Fitting a nanobody to a Geoglobus glutaredoxin

The site on this glutaredoxin family protein from Geoglobus poses a mixed chemical problem. Its loops present nonpolar side chains beside polar backbone, while a neighbouring helix mingles methionines with charged residues. A binder has to cover the greasy parts without stranding polar groups away from water. Every structure and outcome here is a computed prediction, and no binding has been measured.

Target: MLRVYALSTCPYCKKTLKFLEENGIEADVVFIDLLDMEKKEMAMREAYSYAGMYAVPVVVYGDVVIAGFDKGKLEKLVEMIKGES

Starting nanobody: QVQLQESGGGLVQPGGSLRLSCAASGSTDSIFSMGWYRQAPGKQRELVAAIIIDDIRMYADSVKGRFTISRDNAKNTVYLQMNSLKPEDTAVYYCTAVDYGGRYQYWGQGTQVTVSS

The two are predicted to dock like this:
Amino acid sequence: MLRVYALSTCPYCKKTLKFLEENGIEADVVFIDLLDMEKKEMAMREAYSYAGMYAVPVVVYGDVVIAGFDKGKLEKLVEMIKGES
Amino acid sequence: QVQLQESGGGLVQPGGSLRLSCAASGSTDSIFSMGWYRQAPGKQRELVAAIIIDDIRMYADSVKGRFTISRDNAKNTVYLQMNSLKPEDTAVYYCTAVDYGGRYQYWGQGTQVTVSS
């Protein structure tokens, strides 16, 4: 399952989620800003553990990690996912 | 395109306090998070504290309860208040900033903090 760590108000997060939706990719989205404070800290720490920096969005699929909105990396990820089925 | 300038380091006795400052200049509107890393001789650089947009504050376990990160948005400045300092806090402290999108991480030149008798 593809995971996205995001803020609900972040333009780059919105672009990433829209790209995935338009390509038919189902994502488990964590909107960090909508969590209570304890869960916010846990989610940010988890996203940091993947990305190595405090950034959003962070997309995780298996060993693939994409920090920020990166259309080229997202295109390659979509191709990989669709090729697996 | 973002420049970071640290200040406030120095020599302090165990149990003492220091306040580090980091002023950001340049294209600061795009900054998502600011924070502090430190590196002691022979050790890997480690996260100390970060302040993220929406005022989320994160700390390394080793400094929780002793260090406080804060921001003055009018001056584009982030502070690290360091209390109850220990010899193991001795390191070069680097200010860092990450822009929206996470494509760029900016670093200051570092400021030395020495905790010794």
């Amino acid at each position: 399952m593809l995971r996205v760590y995001a803020l609900s108000t972040c333009p780059y997060c919105k672009k990433t989620l829209k790209f995935l939706e338009e390509n038919g990719i189902e994502a488990d989205v964590v909107f960090i800003d909508l969590l209570d404070m304890e869960k916010k800290e846990m989610a940010m720490r988890e996203a940091y553990s993947y990305a190595g920096m405090y950034a959003v969005p962070v997309v995780v699929y298996g060993d693939v990690v994409i920090a920020g909105f990166d259309k080229g990396k997202l295109e390659k990820l979509v191709e990989m996912i669709k090729g697996e089925s | 395109q973002v420049q970071l300038q640290e200040s406030g380091g120095g020599l302090v006795q165990p149990g003492g306090s220091l306040r580090l400052s980091c002023a950001a200049s340049g294209s600061t509107d795009s900054i998502f998070s600011m924070g502090w890393y430190r590196q002691a001789p022979g050790k890997q650089r480690e996260l100390v504290a970060a302040i993220i947009i929406d005022d989320i504050r994160m700390y390394a376990d080793s400094v929780k309860g002793r260090f406080t990160i804060s921001r003055d948005n009018a001056k584009n400045t982030v502070y690290l208040q360091m209390n109850s300092l220990k010899p193991e806090d001795t390191a070069v402290y680097y200010c860092t900033a990450v822009d929206y999108g996470g494509r760029y991480q900016y670093w200051g030149q570092g400021t030395q903090v020495t905790v010794s008798s």

Residues are numbered sequentially along each chain, not by an antibody scheme. At the start, the binder's F32 in CDR1 lies against target L7, Y54, A55 and V56. CDR2 meets the helix carrying target K40 to R45, and CDR3 reaches target C10, Y12 and G68. Each design is made from the current lead, initially this nanobody, and compared with it.

1. Y100I is predicted to be tolerated. In CDR3, isoleucine rests against target C10 and Y12 just as tyrosine does, which suggests that neither the ring nor its hydroxyl is essential here. The starting nanobody remains the current lead.

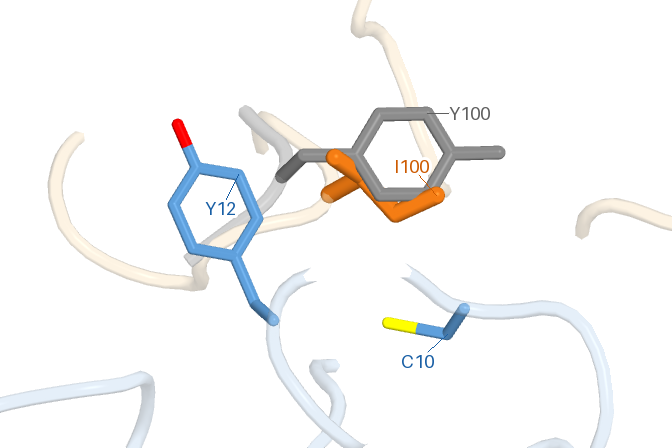
Y100I beside target C10 and Y12, with the old side chain gray, the new one orange and target residues blue, as in all the close-ups. The close-ups each come from a single predicted structure, whose polar contacts are dashed; a bond that most other predictions lack is treated as absent in the text.

2. A50G is also predicted to be tolerated. The alanine methyl in CDR2 sits against target Y54, which glycine only grazes. Binder F32, L47, I52 and M58 also surround that tyrosine, perhaps making one methyl dispensable. The edit is not kept.

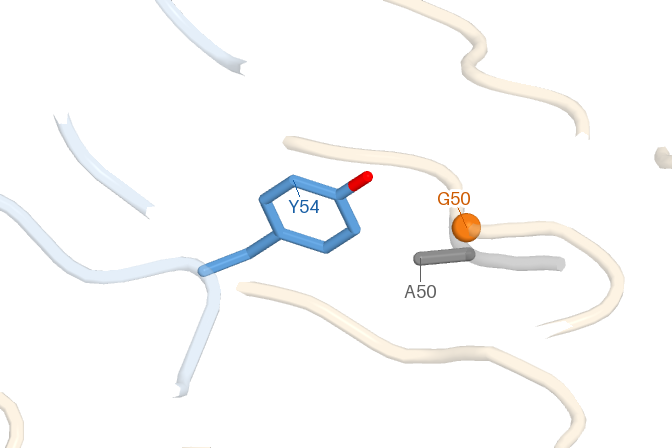
A50G beside target Y54.

3. Together, Y100L and R103N are predicted to be tolerated. Leucine only brushes target C10, Y12 and V56, while position 103, also in CDR3, trades faint contact with target F69 and D70 for faint contact with A67 to F69. Binder Y59 gains a backbone hydrogen bond to target R45 and Q105 reaches target M53, but I56 loses target M44. These shifts may cancel, and the current lead stands.

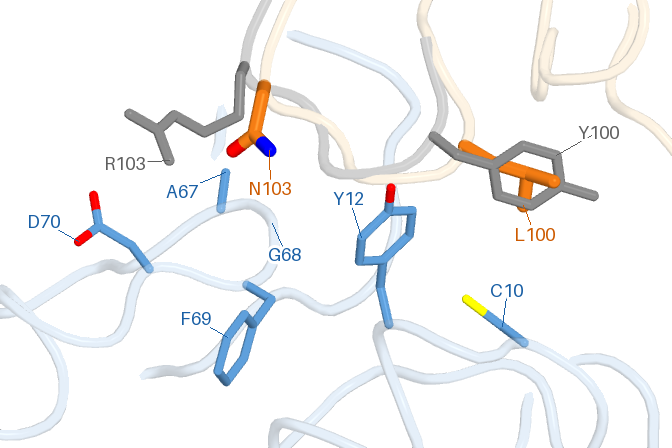
Y100L and R103N with target C10, Y12 and A67 to D70.

4. For Y100F with G102D, the prediction is again that the edits are tolerated. Phenylalanine keeps target Y12 and exchanges C10 for V56. The aspartate finds no steady partner, where glycine lightly touches target M53 and A55. Binder R103 settles against target D70, while G101 loses its backbone hydrogen bond to target G68. Neither edit is retained.

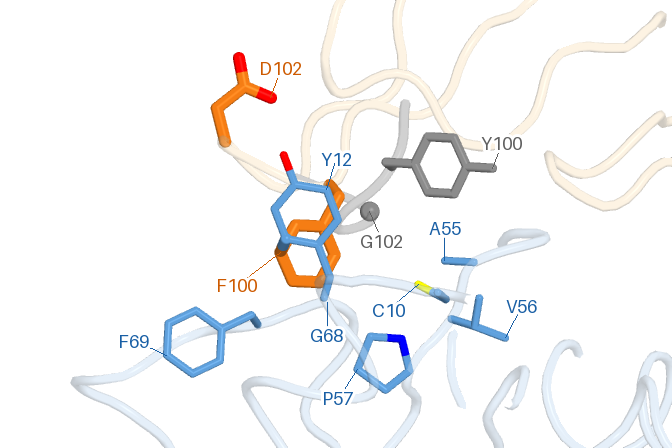
Y100F and G102D with target C10, Y12, A55 to P57, G68 and F69.

5. I53F is predicted to be tolerated. The larger CDR2 side chain turns a glancing contact with target L7 into real packing. However, binder Y100 loses target C10 and G101 loses its bond to target G68, possibly offsetting the gain. The current lead is unchanged.

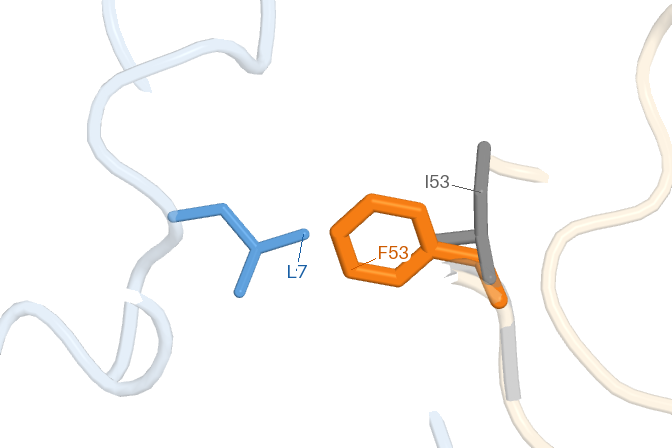
I53F beside target L7.

6. The pair M58K and V98Y is predicted to be damaging. In the current lead, M58 in CDR2 lies across target E41, R45 and Y54, and V98 in CDR3 meets target M53. The edited nanobody has no reliable pose, so its contacts cannot be read. Lysine might be repelled by R45, or tyrosine might be too bulky at 98. Both are discarded.

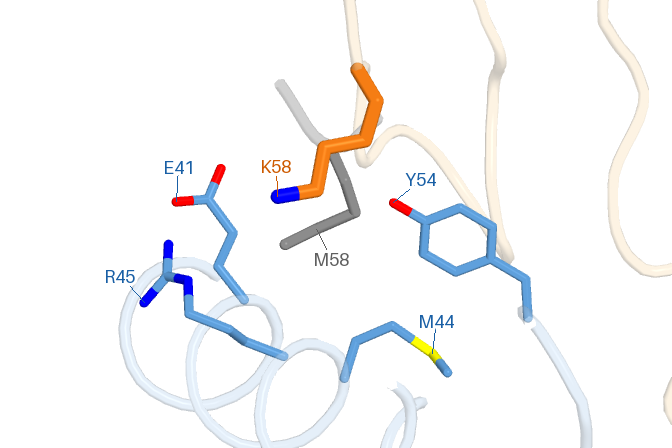
M58K with target E41, M44, R45 and Y54.

7. I56L with Y100L is predicted to be advantageous. In CDR2, isoleucine covers target K40 and M44, whereas leucine also reaches M37 and E41. Branching farther from the backbone may help it lie along the methionines and the nonpolar stems of the charged residues. L100 keeps target C10 but gives up Y12. Binder V98 gains target A55, and the backbone bond from G101 to target G68 gives way to bonds from G101 and G102 to target F69 and V56, respectively. Neither edit is isolated, and both enter the current lead.

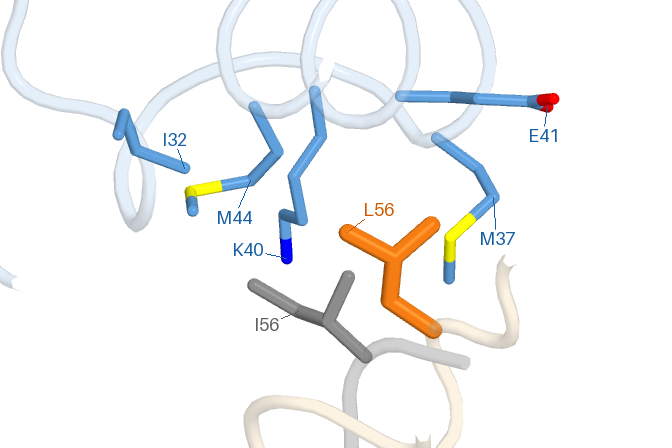
I56L with target I32, M37, K40, E41 and M44.

8. Combining L56V and G101S is predicted to be damaging. The shorter valine holds only target K40, losing M37, E41 and M44. Serine touches target Y12 and keeps the backbone bond to F69, but binder positions 101 and 102 both lose their bonds to target V56. Reduced helix coverage and poorer backbone pairing are both plausible causes, and the edits are dropped.

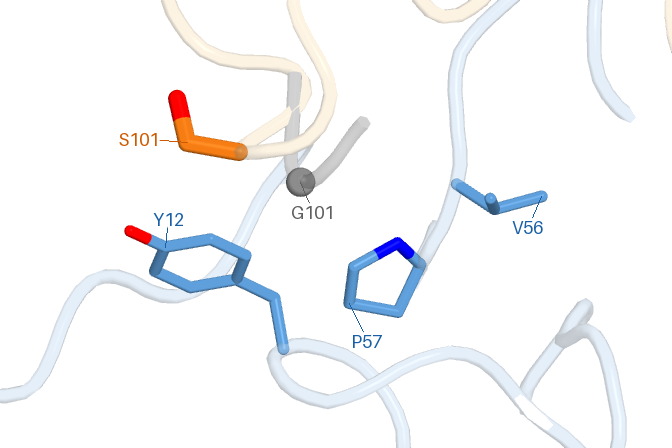
G101S with target Y12, V56 and P57.

9. F32Y with L56P is predicted to be severely damaging. Binder F32 sits among target L7, M44, Y54, A55 and V56, and L56 covers the helix, but after the edits no dependable pose emerges. A hydroxyl may be unwelcome in the nonpolar surroundings of 32, and proline may distort CDR2. Either could be responsible, and the current lead stays.

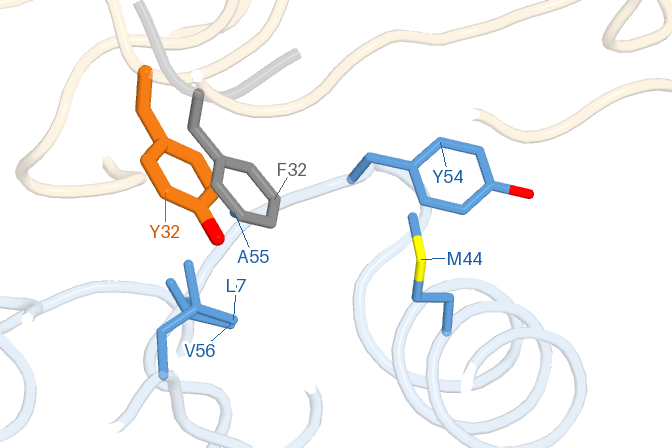
F32Y with target L7, M44, Y54, A55 and V56.

10. On its own, I53L is predicted to be strongly advantageous. Both isomers pack against target L7, so the visible changes lie elsewhere. Binder D55 gains contact with target M37 and a salt bridge to K40, and framework Y37 recovers a hydrogen bond to target Y48. Binder G102 loses its bond to target V56, and R103 leaves target Y12. Leucine may let CDR2 sit better against the helix. This becomes the current lead.

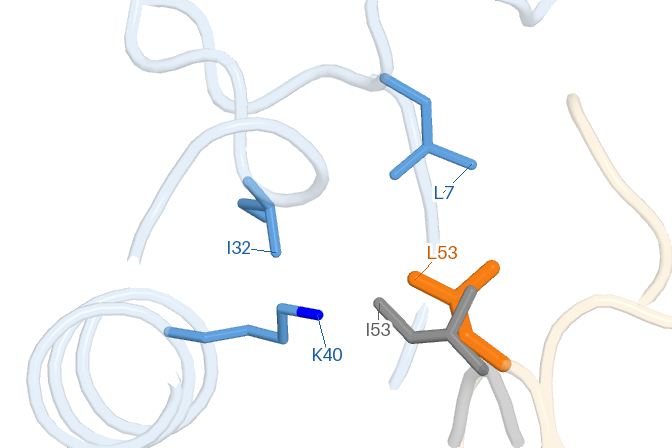
I53L with target L7, I32 and K40.

11. I52V and L100I together are predicted to be very damaging. Valine in CDR2 still meets target M44 and Y54, and isoleucine still meets C10. Farther away, binder L56 loses target M37 and R103 loses target G68 and F69, although Y37 gains a bond to the target G52 backbone and L53 reaches target K40. The edited residues' own contacts do not explain the loss, and neither edit is kept.

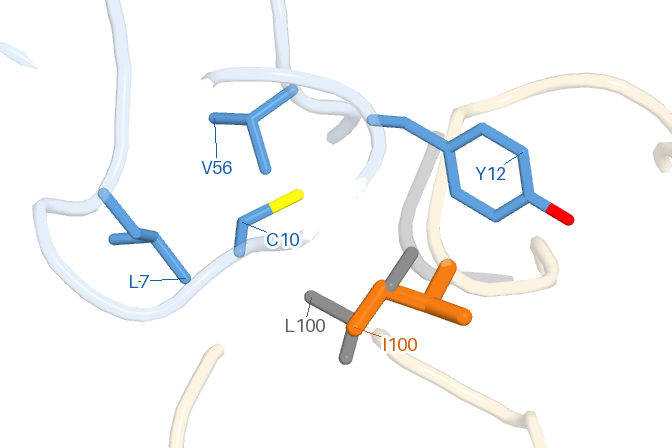
L100I with target L7, C10, Y12 and V56.

12. The single edit Q105S is predicted to be strongly damaging. Glutamine in CDR3 lies against target M53, while the shorter serine makes no lasting contact. Binder Y37 switches its hydrogen bond from target Y48 to the G52 backbone, and R103 moves from target G68 and F69 to Y12. Even with G102 bonding to target V56 again, glutamine's reach appears to matter, and Q105 stays.

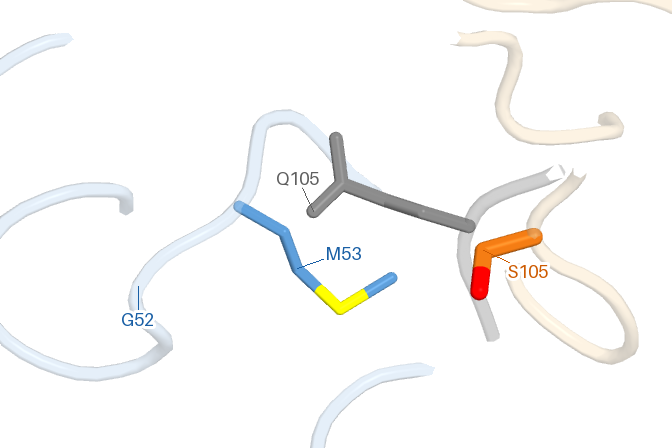
Q105S with target G52 and M53.

13. L100I alone is predicted to be severely damaging. Leucine packs against target C10, whereas isoleucine only skims C10 and L7. Binder L56 loses target M37 and R103 loses target G68 and D70, while V98 gains target M53. Branching next to the backbone may fit poorly in this version of CDR3, though design 1 tolerates it. This edit could also account for design 11, so I52V cannot be judged. The current lead holds.

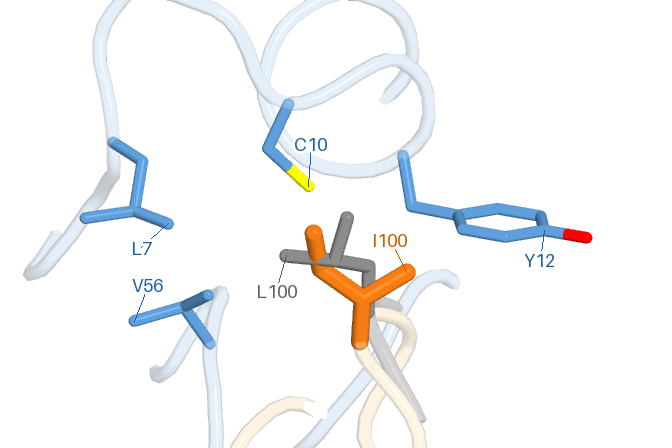
L100I with target L7, C10, Y12 and V56.

14. The combination of M58L, Y59S and G101R is predicted to be very damaging. Leucine preserves the contacts with target E41, R45 and Y54, and serine brushes R45 where tyrosine has no steady partner. Arginine leans on target Y12, but glycine's backbone bonds to V56 and F69 disappear. That loss is the likeliest cause, though it is not isolated. None of the edits is carried forward.

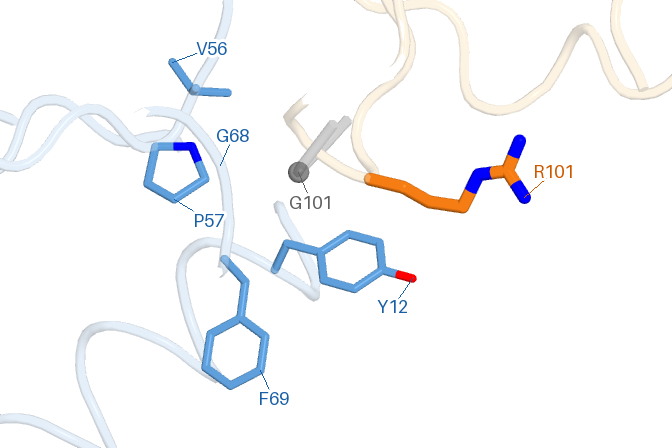
G101R with target Y12, V56, P57, G68 and F69.

15. D99R, L100I and R103T, all in CDR3, are together predicted to be advantageous. Position 99 has no steady target contact before or after, and I100 packs against target C10 as leucine does. Threonine keeps target G68 but gives up arginine's contacts with F69 and D70, including the D70 salt bridge. The contacts do not explain the gain. Since L100I alone is damaging in design 13, its effect seems to depend on its neighbours, perhaps through loop shape. All three edits join the current lead.

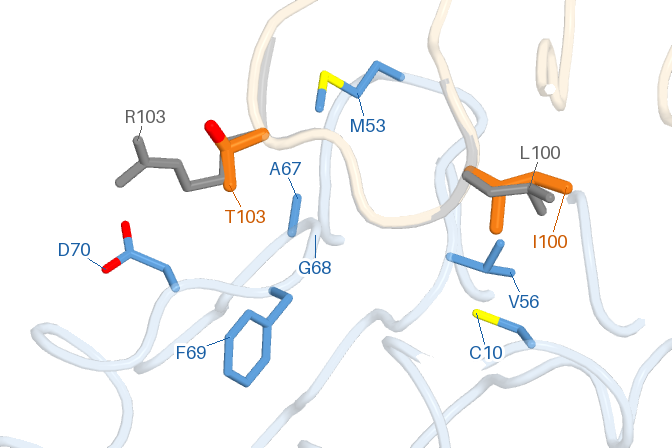
R103T and L100I with target C10, M53, V56 and A67 to D70.

16. D55M with G101V is predicted to be strongly damaging. In CDR2, methionine spreads over target L7, I32, D33 and K40, but forfeits the M37 contact and the K40 salt bridge. Valine touches target Y12 and loses both backbone bonds to V56 and F69. Binder L53 also leaves target L7, and S33 and L47 lose packing on target Y54 and Y48, respectively. The added nonpolar contact apparently cannot repay these losses, and both edits are dropped.

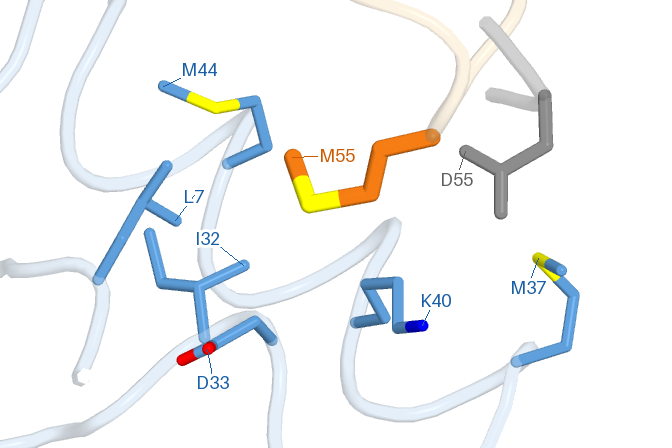
D55M with target L7, I32, D33, M37, K40 and M44.

17. Taken together, F32W, S33A and L53R are predicted to be severely damaging. Tryptophan keeps target L7, M44 and V56 and bonds to the Y54 backbone, but no longer packs against Y54 or A55. Alanine lacks the hydroxyl with which serine can bond to that backbone, and only grazes Y54. Arginine abandons target L7, and binder L56 loses target M37. Any of the edits could contribute, and the current lead remains.

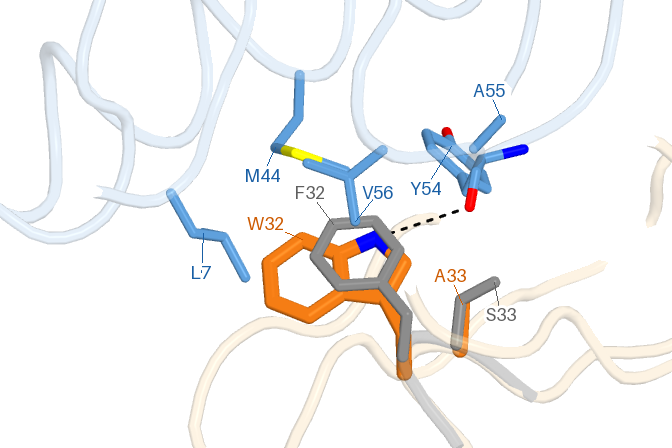
F32W and S33A with target L7, M44, Y54, A55 and V56.

18. L53F is predicted to be tolerated. The ring keeps target L7 and adds I32, D33 and K40. Binder D55 loses target M37 and its salt bridge to K40, but binder D54 takes over the bridge. As in design 5, broader packing comes with losses elsewhere and no net gain, so leucine stays.

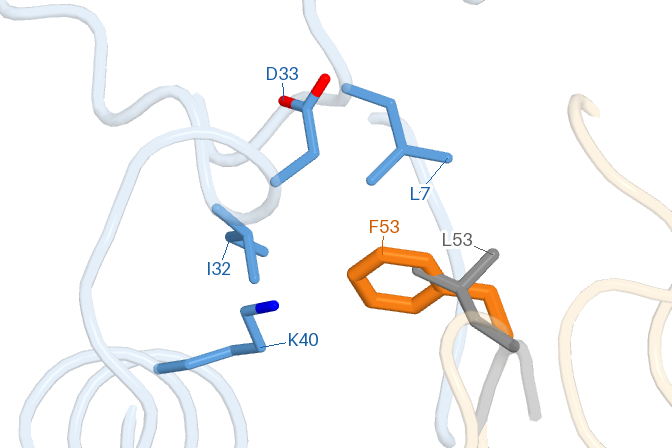
L53F with target L7, I32, D33 and K40.

The best overall is design 15, which carries I53L, I56L, D99R, Y100I and R103T. It is predicted to be strongly advantageous relative to the starting nanobody, and its modelled interface is confident.

Final nanobody: QVQLQESGGGLVQPGGSLRLSCAASGSTDSIFSMGWYRQAPGKQRELVAAIILDDLRMYADSVKGRFTISRDNAKNTVYLQMNSLKPEDTAVYYCTAVRIGGTYQYWGQGTQVTVSS

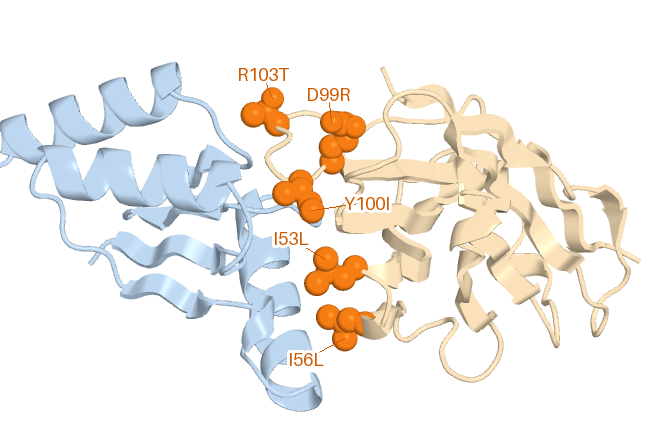
The whole final complex, with the target pale blue, the binder pale orange and side chains that differ from the start shown as orange spheres.

The predictions favor a binder that encloses target Y54 and its nonpolar neighbours. Binder F32, L47, I52 and M58 supply the packing, with S33 bonding to the Y54 backbone. Alongside them, Y37 bonds to target Y48 and the long side chain of Q105 reaches target M53. In CDR2, the favored pattern is leucine at 53 against target L7, where phenylalanine also serves, leucine at 56 along the helix from M37 to M44, and an acidic residue near target K40.

In CDR3, the predictions favor glycine at 101, whose backbone pairs with target V56 and F69, and a nonpolar residue at 100 against target C10. Isoleucine there suits the final loop with R99 and T103, but not the preceding lead. A salt bridge to target D70 appears dispensable.

The clearest things to avoid are shortening Q105 to serine and making L100I without its companion edits. Side chains at 101, valine or proline at 56, larger rings at 32, and positive charge at 53 or 58 also look unfavorable, although each appears only alongside other edits.